Sixteen Questions About a Binder for a RelE/ParE Family Toxin

Target, a bacterial type II toxin-antitoxin system toxin of the RelE/ParE family: MKDVEWLGDSLENLKTFPRQVCGPVGYALQAVQNGEKPLNAKPLKGKGVSGVFEIVQRHDTNTFRAVYIAKLKNAVYVLHCFQKKSKTGKQTQPKDMDLIKQRLKEARERDKEIEGEKQ
Starting binder, a 63-residue minibinder: MKIYKADFEIEDKTVTIYAKEENGKKEPEGVDSNDLKISLQTAKLFVEVAVDEESYFSPYEEQ

Backbone model:
């Protein structure tokens, strides 16, 4: 079972979410660690984010997202956690997408670094 | 040793994390998961999430 690595402020952001969101997101990440795809996860849409998924949890009229990549060898990487206040927003805002792409690059670099430490 | 508990709602079930406090830090001590399987790493995450809001934890004494 792969460990979860929290990049940047992704864990700090999760901690700001309501308890009703944190529990289900954490439970879904456990499924991802076991090599499963949670029912509340879907592929992240966008250019340059192949293999990236988002856990989607609704609470009240808000939608919360935890974006991760699980196909790397050494860990499940959580790239970004954020809230959308729009009840129908399907597109990730540019600032969130840019951060996700930056942290995807960082995740790939971190994964290579971990692989080198094992040797 | 002080024991604390925090409740989380997952899939319409209440999952209770019990934590002990030693040297000002809370660590997972136990889980009542209502048939959900909660790993140690997930329990640690739940303690970590709760520690930033002390209202998550309430005192608990084993009966």
């Amino acid at each position: 079972m792969k460990d979860v690595e929290w990049l940047g402020d992704s864990l700090e952001n999760l901690k700001t979410f309501p308890r009703q969101v944190c529990g289900p997101v954490g439970y879904a990440l456990q499924a991802v660690q076991n090599g499963e795809k949670p029912l509340n996860a879907k592929p992240l849409k966008g250019k340059g984010v192949s293999g990236v998924f988002e856990i989607v949890q609704r609470h009240d009229t808000n939608t919360f997202r935890a974006v991760y990549i699980a196909k790397l060898k050494n860990a499940v990487y959580v790239l970004h956690c954020f809230q959308k206040k729009s009840k129908t927003g399907k597109q990730t805002q540019p600032k969130d997408m840019d951060l996700i792409k930056q942290r995807l690059k960082e995740a790939r670099e971190r994964d290579k670094e971990i692989e080198g430490e094992k040797q | 040793m002080k024991i604390y508990k925090a409740d989380f709602e997952i899939e319409d079930k209440t999952v209770t994390i019990y934590a002990k406090e030693e040297n000002g830090k809370k660590e997972p001590e136990g889980v009542d998961s209502n048939d959900l399987k909660i790993s140690l790493q997930t329990a640690k995450l739940f303690v970590e999430v709760a520690v930033d809001e002390e209202s998550y934890f309430s005192p608990y004494e084993e009966q």

The site on the target mixes several surfaces. Helices supply Leu11, Glu12, Leu14, Lys15, Arg19, Cys22, Gly23, Pro24, Gly26, Tyr27, Gln30 and Gln33; strands supply Val4 and Trp6; loops supply Met1, Asp3, Phe17 and Pro18. It therefore offers greasy patches, two basic side chains and two glutamines. The starting binder meets it with its first strand, the loop at 36 to 39, its first helix, and the loop that follows. Every structure and every verdict on binding here is a plausible guess from a prediction model; nothing was measured.

1. Weaker or stronger: the binder with A6L and E61K?
Prediction: Stronger. Both swaps are carried forward. Ala6, on the first strand, has no steady contact with the target; Leu6 just reaches the target's Arg19. Residue 61, on the last strand, touches nothing steadily before or after. The larger side chain at 6 may help by covering more surface, but the swaps come together, so neither can be credited. Elsewhere, the binder's Asp52 loses its packing against Lys15.

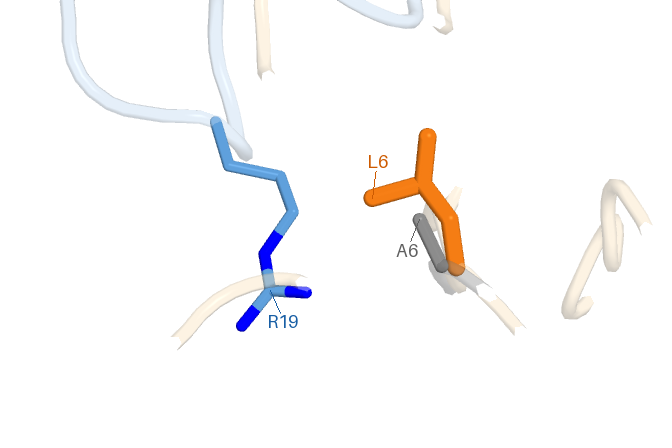
Close-up of A6L, with the target's Arg19 drawn; the old side chain is gray, the new one orange and the target blue. Dashes in these pictures mark polar contacts in a single prediction; some don't hold up in repeat predictions, and the text doesn't count them.

2. We would like to know, if possible, whether the E53N candidate should be considered a downgrade from the best design so far.
Prediction: No, an upgrade, and it is kept. Glu53 sits in the loop after the helix, with no steady partner. Asn53's side chain hydrogen-bonds to the backbone of the target's Lys15. The binder's Tyr56 also regains a side-chain hydrogen bond to the backbone of Arg19. A short polar side chain probably suits this spot, where the new partner is backbone rather than a charged group.

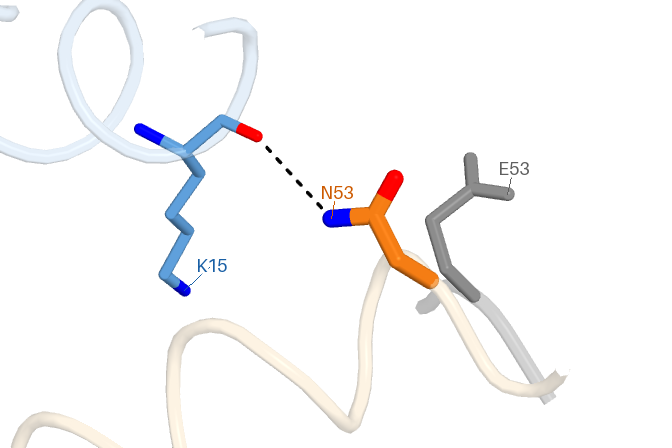
Close-up of E53N, with the target's Lys15 drawn.

3. Is binding to the target worse or better with F8N?
Prediction: Worse, so Phe8 stays. On the first strand, Phe8 packs against the target's Arg19 and Gly23, while Asn8 only grazes them. Hydrogen bonds from the binder's Asp7, Asn53 and Tyr56 disappear too, though Val49 gains packing on Leu14 and Lys15. The likely reason is size and polarity: asparagine is too small and too polar to replace the aromatic ring.

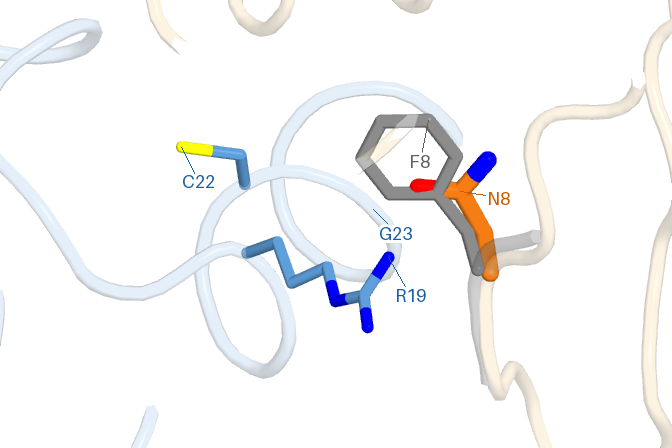
Close-up of F8N, with the target's Arg19, Cys22 and Gly23 drawn.

4. Does the E9R candidate weaken or strengthen the association of the binder with the target?
Prediction: Strengthens it, and the swap is carried forward. Residue 9, on the first strand, only brushes the target's Pro24, both as Glu and as Arg. Val49 gains packing on Leu14 and Lys15, but Glu48 loses packing on Lys15, and the side-chain hydrogen bonds of Asn53 and Tyr56 vanish. These contacts do not explain the gain.

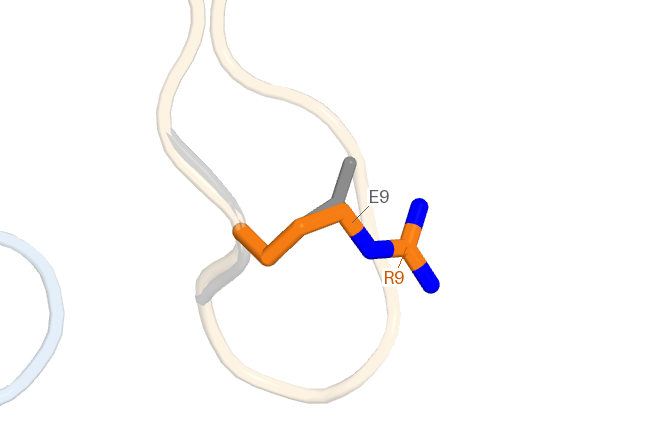
Close-up of E9R, where no target residue is close enough to be drawn.

5. Weaker or stronger: the binder with K37R?
Prediction: Neither, so Lys37 stays. This loop residue uses its backbone to hydrogen-bond to the target's Gln30, and Arg37 does the same. The swap also keeps the positive charge. Since the contact does not depend on the side chain, little change is to be expected.

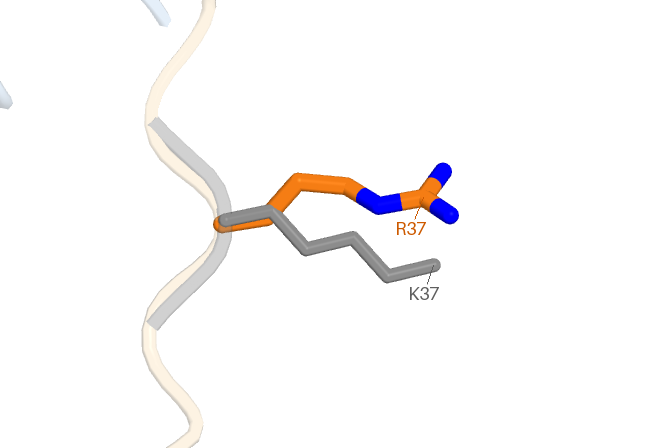
Close-up of K37R, where no target residue is close enough to be drawn.

6. We would like to know, if possible, whether the Y56W candidate should be considered a downgrade from the best design so far.
Prediction: No, an upgrade, and it is kept. In the loop after the helix, Tyr56 packs on the target's Arg19. Trp56 packs on both Pro18 and Arg19, and its backbone hydrogen-bonds to Arg19. Around it, Leu6 now packs on Arg19, Phe8 on Cys22 and Asp52 on Lys15, while Asp7 loses its backbone hydrogen bond and Val49 its packing on Leu14 and Lys15. The broader aromatic surface is a reasonable explanation.

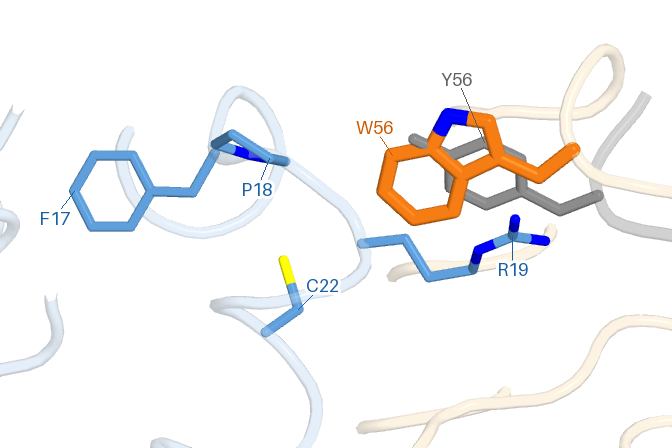
Close-up of Y56W, with the target's Phe17, Pro18, Arg19 and Cys22 drawn.

7. Is binding to the target worse or better with L45D?
Prediction: Much worse, so Leu45 stays. This helix residue packs on the target's Trp6. With Asp45 the model can no longer place the binder with confidence, so there are no new contacts to read. A charged side chain is probably a poor match for the greasy surface of a tryptophan.

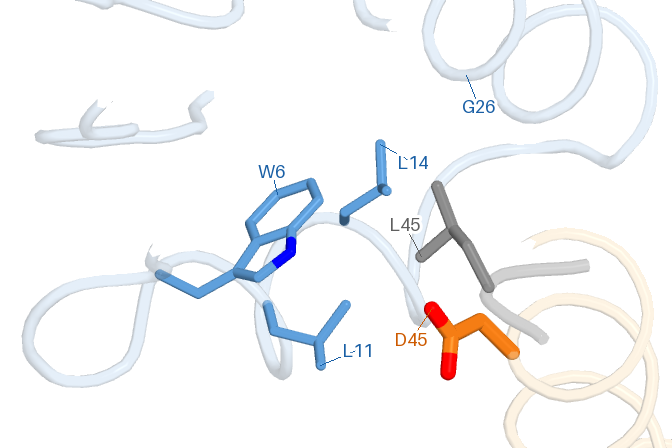
Close-up of L45D, laid onto the earlier design's pose, with the target's Trp6, Leu11, Leu14 and Gly26 drawn.

8. Does the candidate with Q41G and E48R weaken or strengthen the association of the binder with the target?
Prediction: Does neither, and the best design so far stands. Both residues are on the helix. Gln41 packs on the target's Asp3 and hydrogen-bonds to Gln33; Gly41 has no side chain to do either. Glu48 forms a salt bridge with Lys15, whereas Arg48 puts a like charge beside it. On paper both look like losses, and the contacts do not show why the predicted binding holds. The separate effects remain unknown.

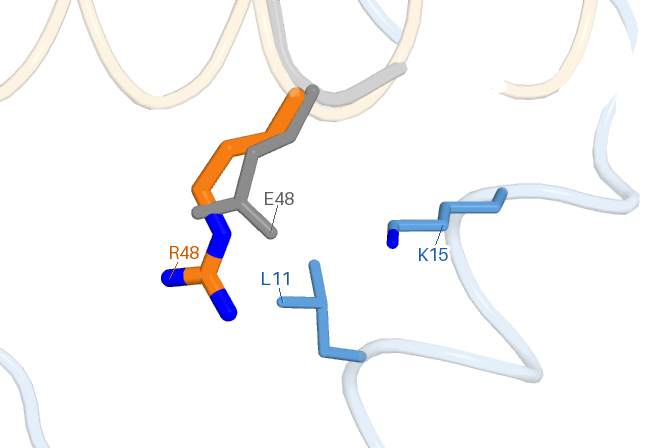
Close-up of E48R, with the target's Leu11 and Lys15 drawn.

9. Weaker or stronger: the binder with L36I?
Prediction: Neither, so Leu36 stays. From its loop, Leu36 packs on the target's Tyr27, and so does Ile36. The two side chains are equally greasy and the same size, differing only in where they branch, which probably matters little here.

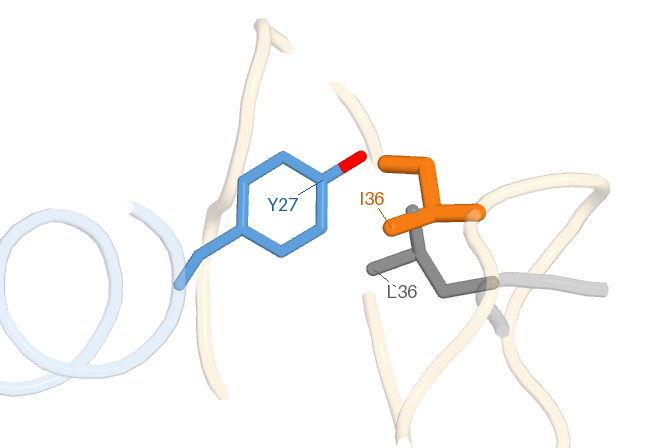
Close-up of L36I, with the target's Tyr27 drawn.

10. We would like to know, if possible, whether the F46A candidate should be considered a downgrade from the best design so far.
Prediction: Yes, a large downgrade, so Phe46 stays. On the helix, Phe46 packs on the target's Gly23 and Gly26. With Ala46 the model finds no placement it trusts. Glycines leave room for a large partner, and alanine is probably too small to fill it.

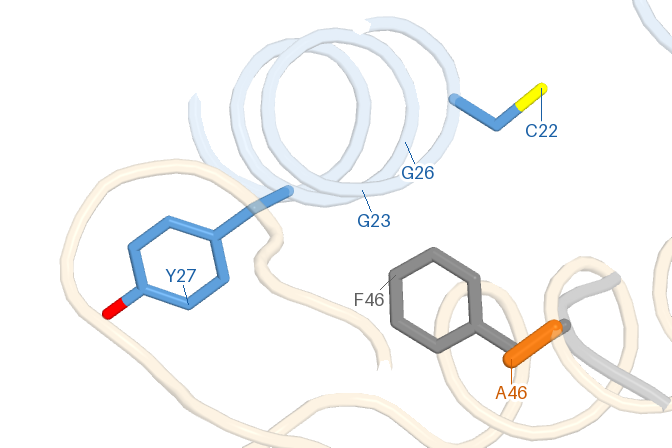
Close-up of F46A, laid onto the earlier design's pose, with the target's Cys22, Gly23, Gly26 and Tyr27 drawn.

11. Is binding to the target worse or better with I10L?
Prediction: Neither; essentially unchanged, so Ile10 stays. On the first strand, Ile10 packs on the target's Gly23 and Tyr27; Leu10 keeps both and adds Pro24. Nearby contacts are traded: Asp7, Glu11 and Val49 gain some, while Leu6, Phe8 and Leu36 lose some. One greasy side chain seems to serve about as well as the other.

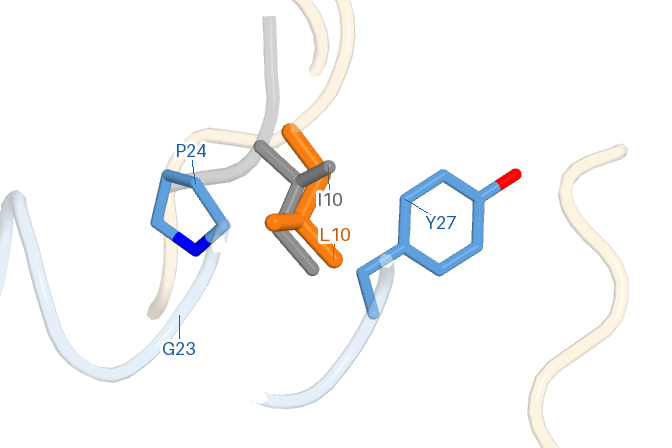
Close-up of I10L, with the target's Gly23, Pro24 and Tyr27 drawn.

12. Does the D7N candidate weaken or strengthen the association of the binder with the target?
Prediction: Does neither, so Asp7 stays. On the first strand, Asp7 barely meets the target's Arg19, while Asn7 makes a backbone hydrogen bond to it. Against that, Trp56 loses its own backbone hydrogen bond to Arg19, and Leu6 and Phe8 lose packing. Gains and losses may simply offset each other.

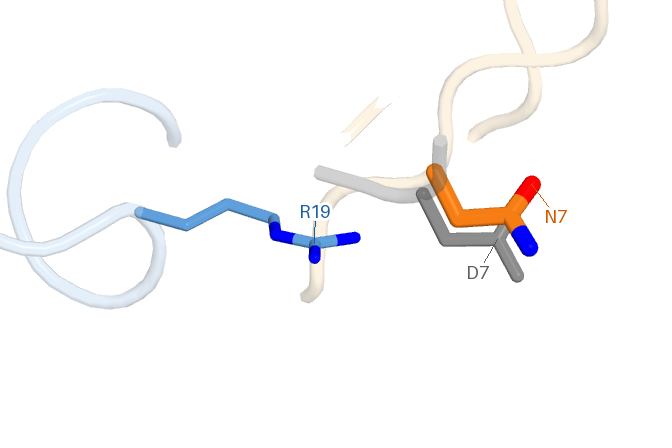
Close-up of D7N, with the target's Arg19 drawn.

13. Weaker or stronger: the binder with S39T?
Prediction: Neither, so Ser39 stays. This loop residue hydrogen-bonds to the target's Gln30 through both backbone and side chain. Thr39 keeps both bonds and adds packing on Met1 and Gln30. Threonine retains the hydroxyl, which probably explains why little is lost; the extra packing brings no predicted gain.

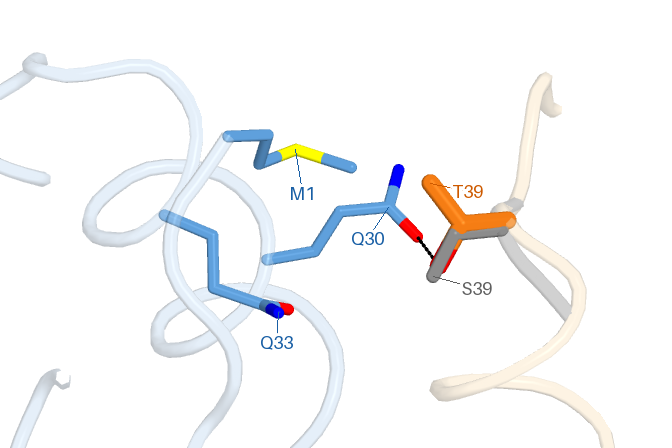
Close-up of S39T, with the target's Met1, Gln30 and Gln33 drawn.

14. We would like to know, if possible, whether the F8N candidate, now built with Arg9 and Trp56 in place, should be considered a downgrade from the best design so far.
Prediction: Yes, a large downgrade, so Phe8 stays. Here Phe8 packs on the target's Arg19, Cys22 and Gly23; Asn8 only skims Arg19 and Gly23. Leu6 loses its packing on Arg19, and Trp56 its backbone hydrogen bond. As before, a small polar side chain probably cannot cover what the ring covers.

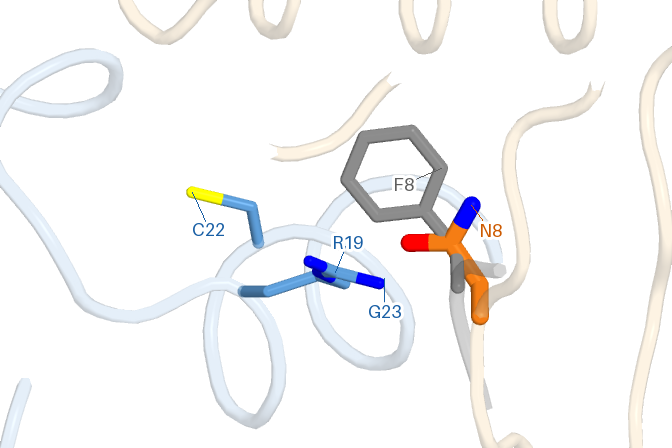
Close-up of F8N in the later design, with the target's Arg19, Cys22 and Gly23 drawn.

15. Is binding to the target worse or better with L6E and V49A?
Prediction: Much worse, so Leu6 and Val49 stay. On the first strand, Glu6 still packs on the target's Arg19 and even adds a salt bridge. On the helix, Val49 packs on Cys22, but Ala49 packs on Lys15 instead. Phe8 loses Cys22, Leu45 loses Trp6, and Glu48 loses its salt bridge with Lys15. The lost greasy packing may outweigh the new charge pair, but the swaps are not separated, so the blame cannot be assigned.

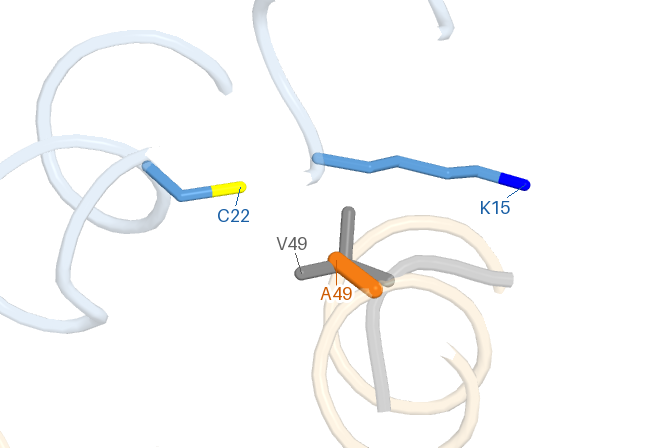
Close-up of V49A, with the target's Lys15 and Cys22 drawn.

16. Does the T42F candidate weaken or strengthen the association of the binder with the target?
Prediction: Weakens it greatly, so Thr42 stays. On the helix, Thr42 hydrogen-bonds to the target's Gln30. Phe42 packs on Gly26 and Gln30 but cannot make that side-chain bond. Leu6 and Phe8 also lose packing. Losing a polar partner for Gln30 is a likely part of the cost.

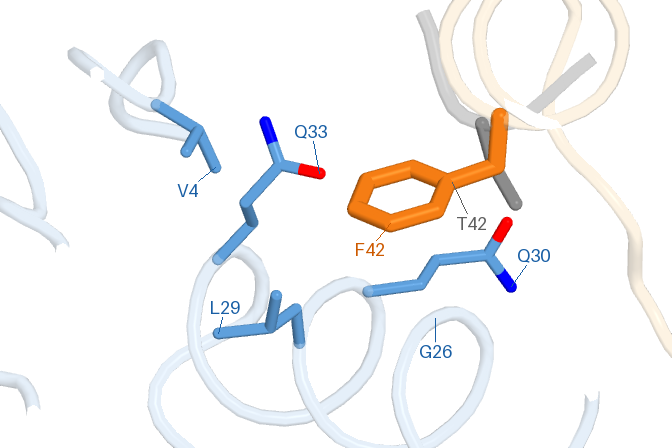
Close-up of T42F, with the target's Val4, Gly26, Leu29, Gln30 and Gln33 drawn.

The best design overall is the one carrying A6L, E9R, E53N, Y56W and E61K, and it is predicted to bind far more strongly than the start: MKIYKLDFRIEDKTVTIYAKEENGKKEPEGVDSNDLKISLQTAKLFVEVAVDNESWFSPYKEQ

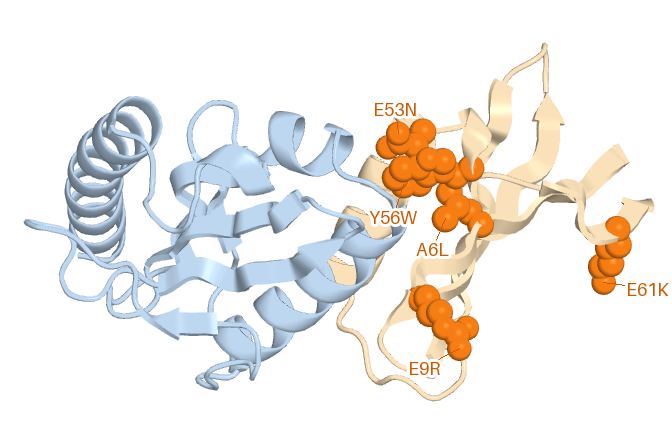
The whole final complex, with the target pale blue, the binder pale orange, and the side chains that differ from the start shown as orange spheres.

What does this target want from a binder? The predictions favor greasy side chains at the core: a large aromatic at 8, against Arg19, Cys22 and Gly23; leucine at 45, against Trp6; and phenylalanine at 46, against Gly23 and Gly26. Positions 10 and 36 also pack on Tyr27, and tolerate a change between leucine and isoleucine. At 56, tryptophan is favored over tyrosine beside Pro18 and Arg19.

Around that core, small polar side chains do well: threonine at 42 and serine or threonine at 39, both facing Gln30, and asparagine at 53, near the backbone of Lys15. Arginine at 9 is favored for reasons the contacts do not reveal. Leucine at 6 and valine at 49 look sensible, but they were only tested alongside other swaps. The salt bridge from Glu48 to Lys15 looks attractive, yet its loss together with Gln41 cost nothing in the prediction.

What should be avoided is a polar residue at 8, a charge at 45, a cut back to alanine at 46, and a bulky aromatic at 42.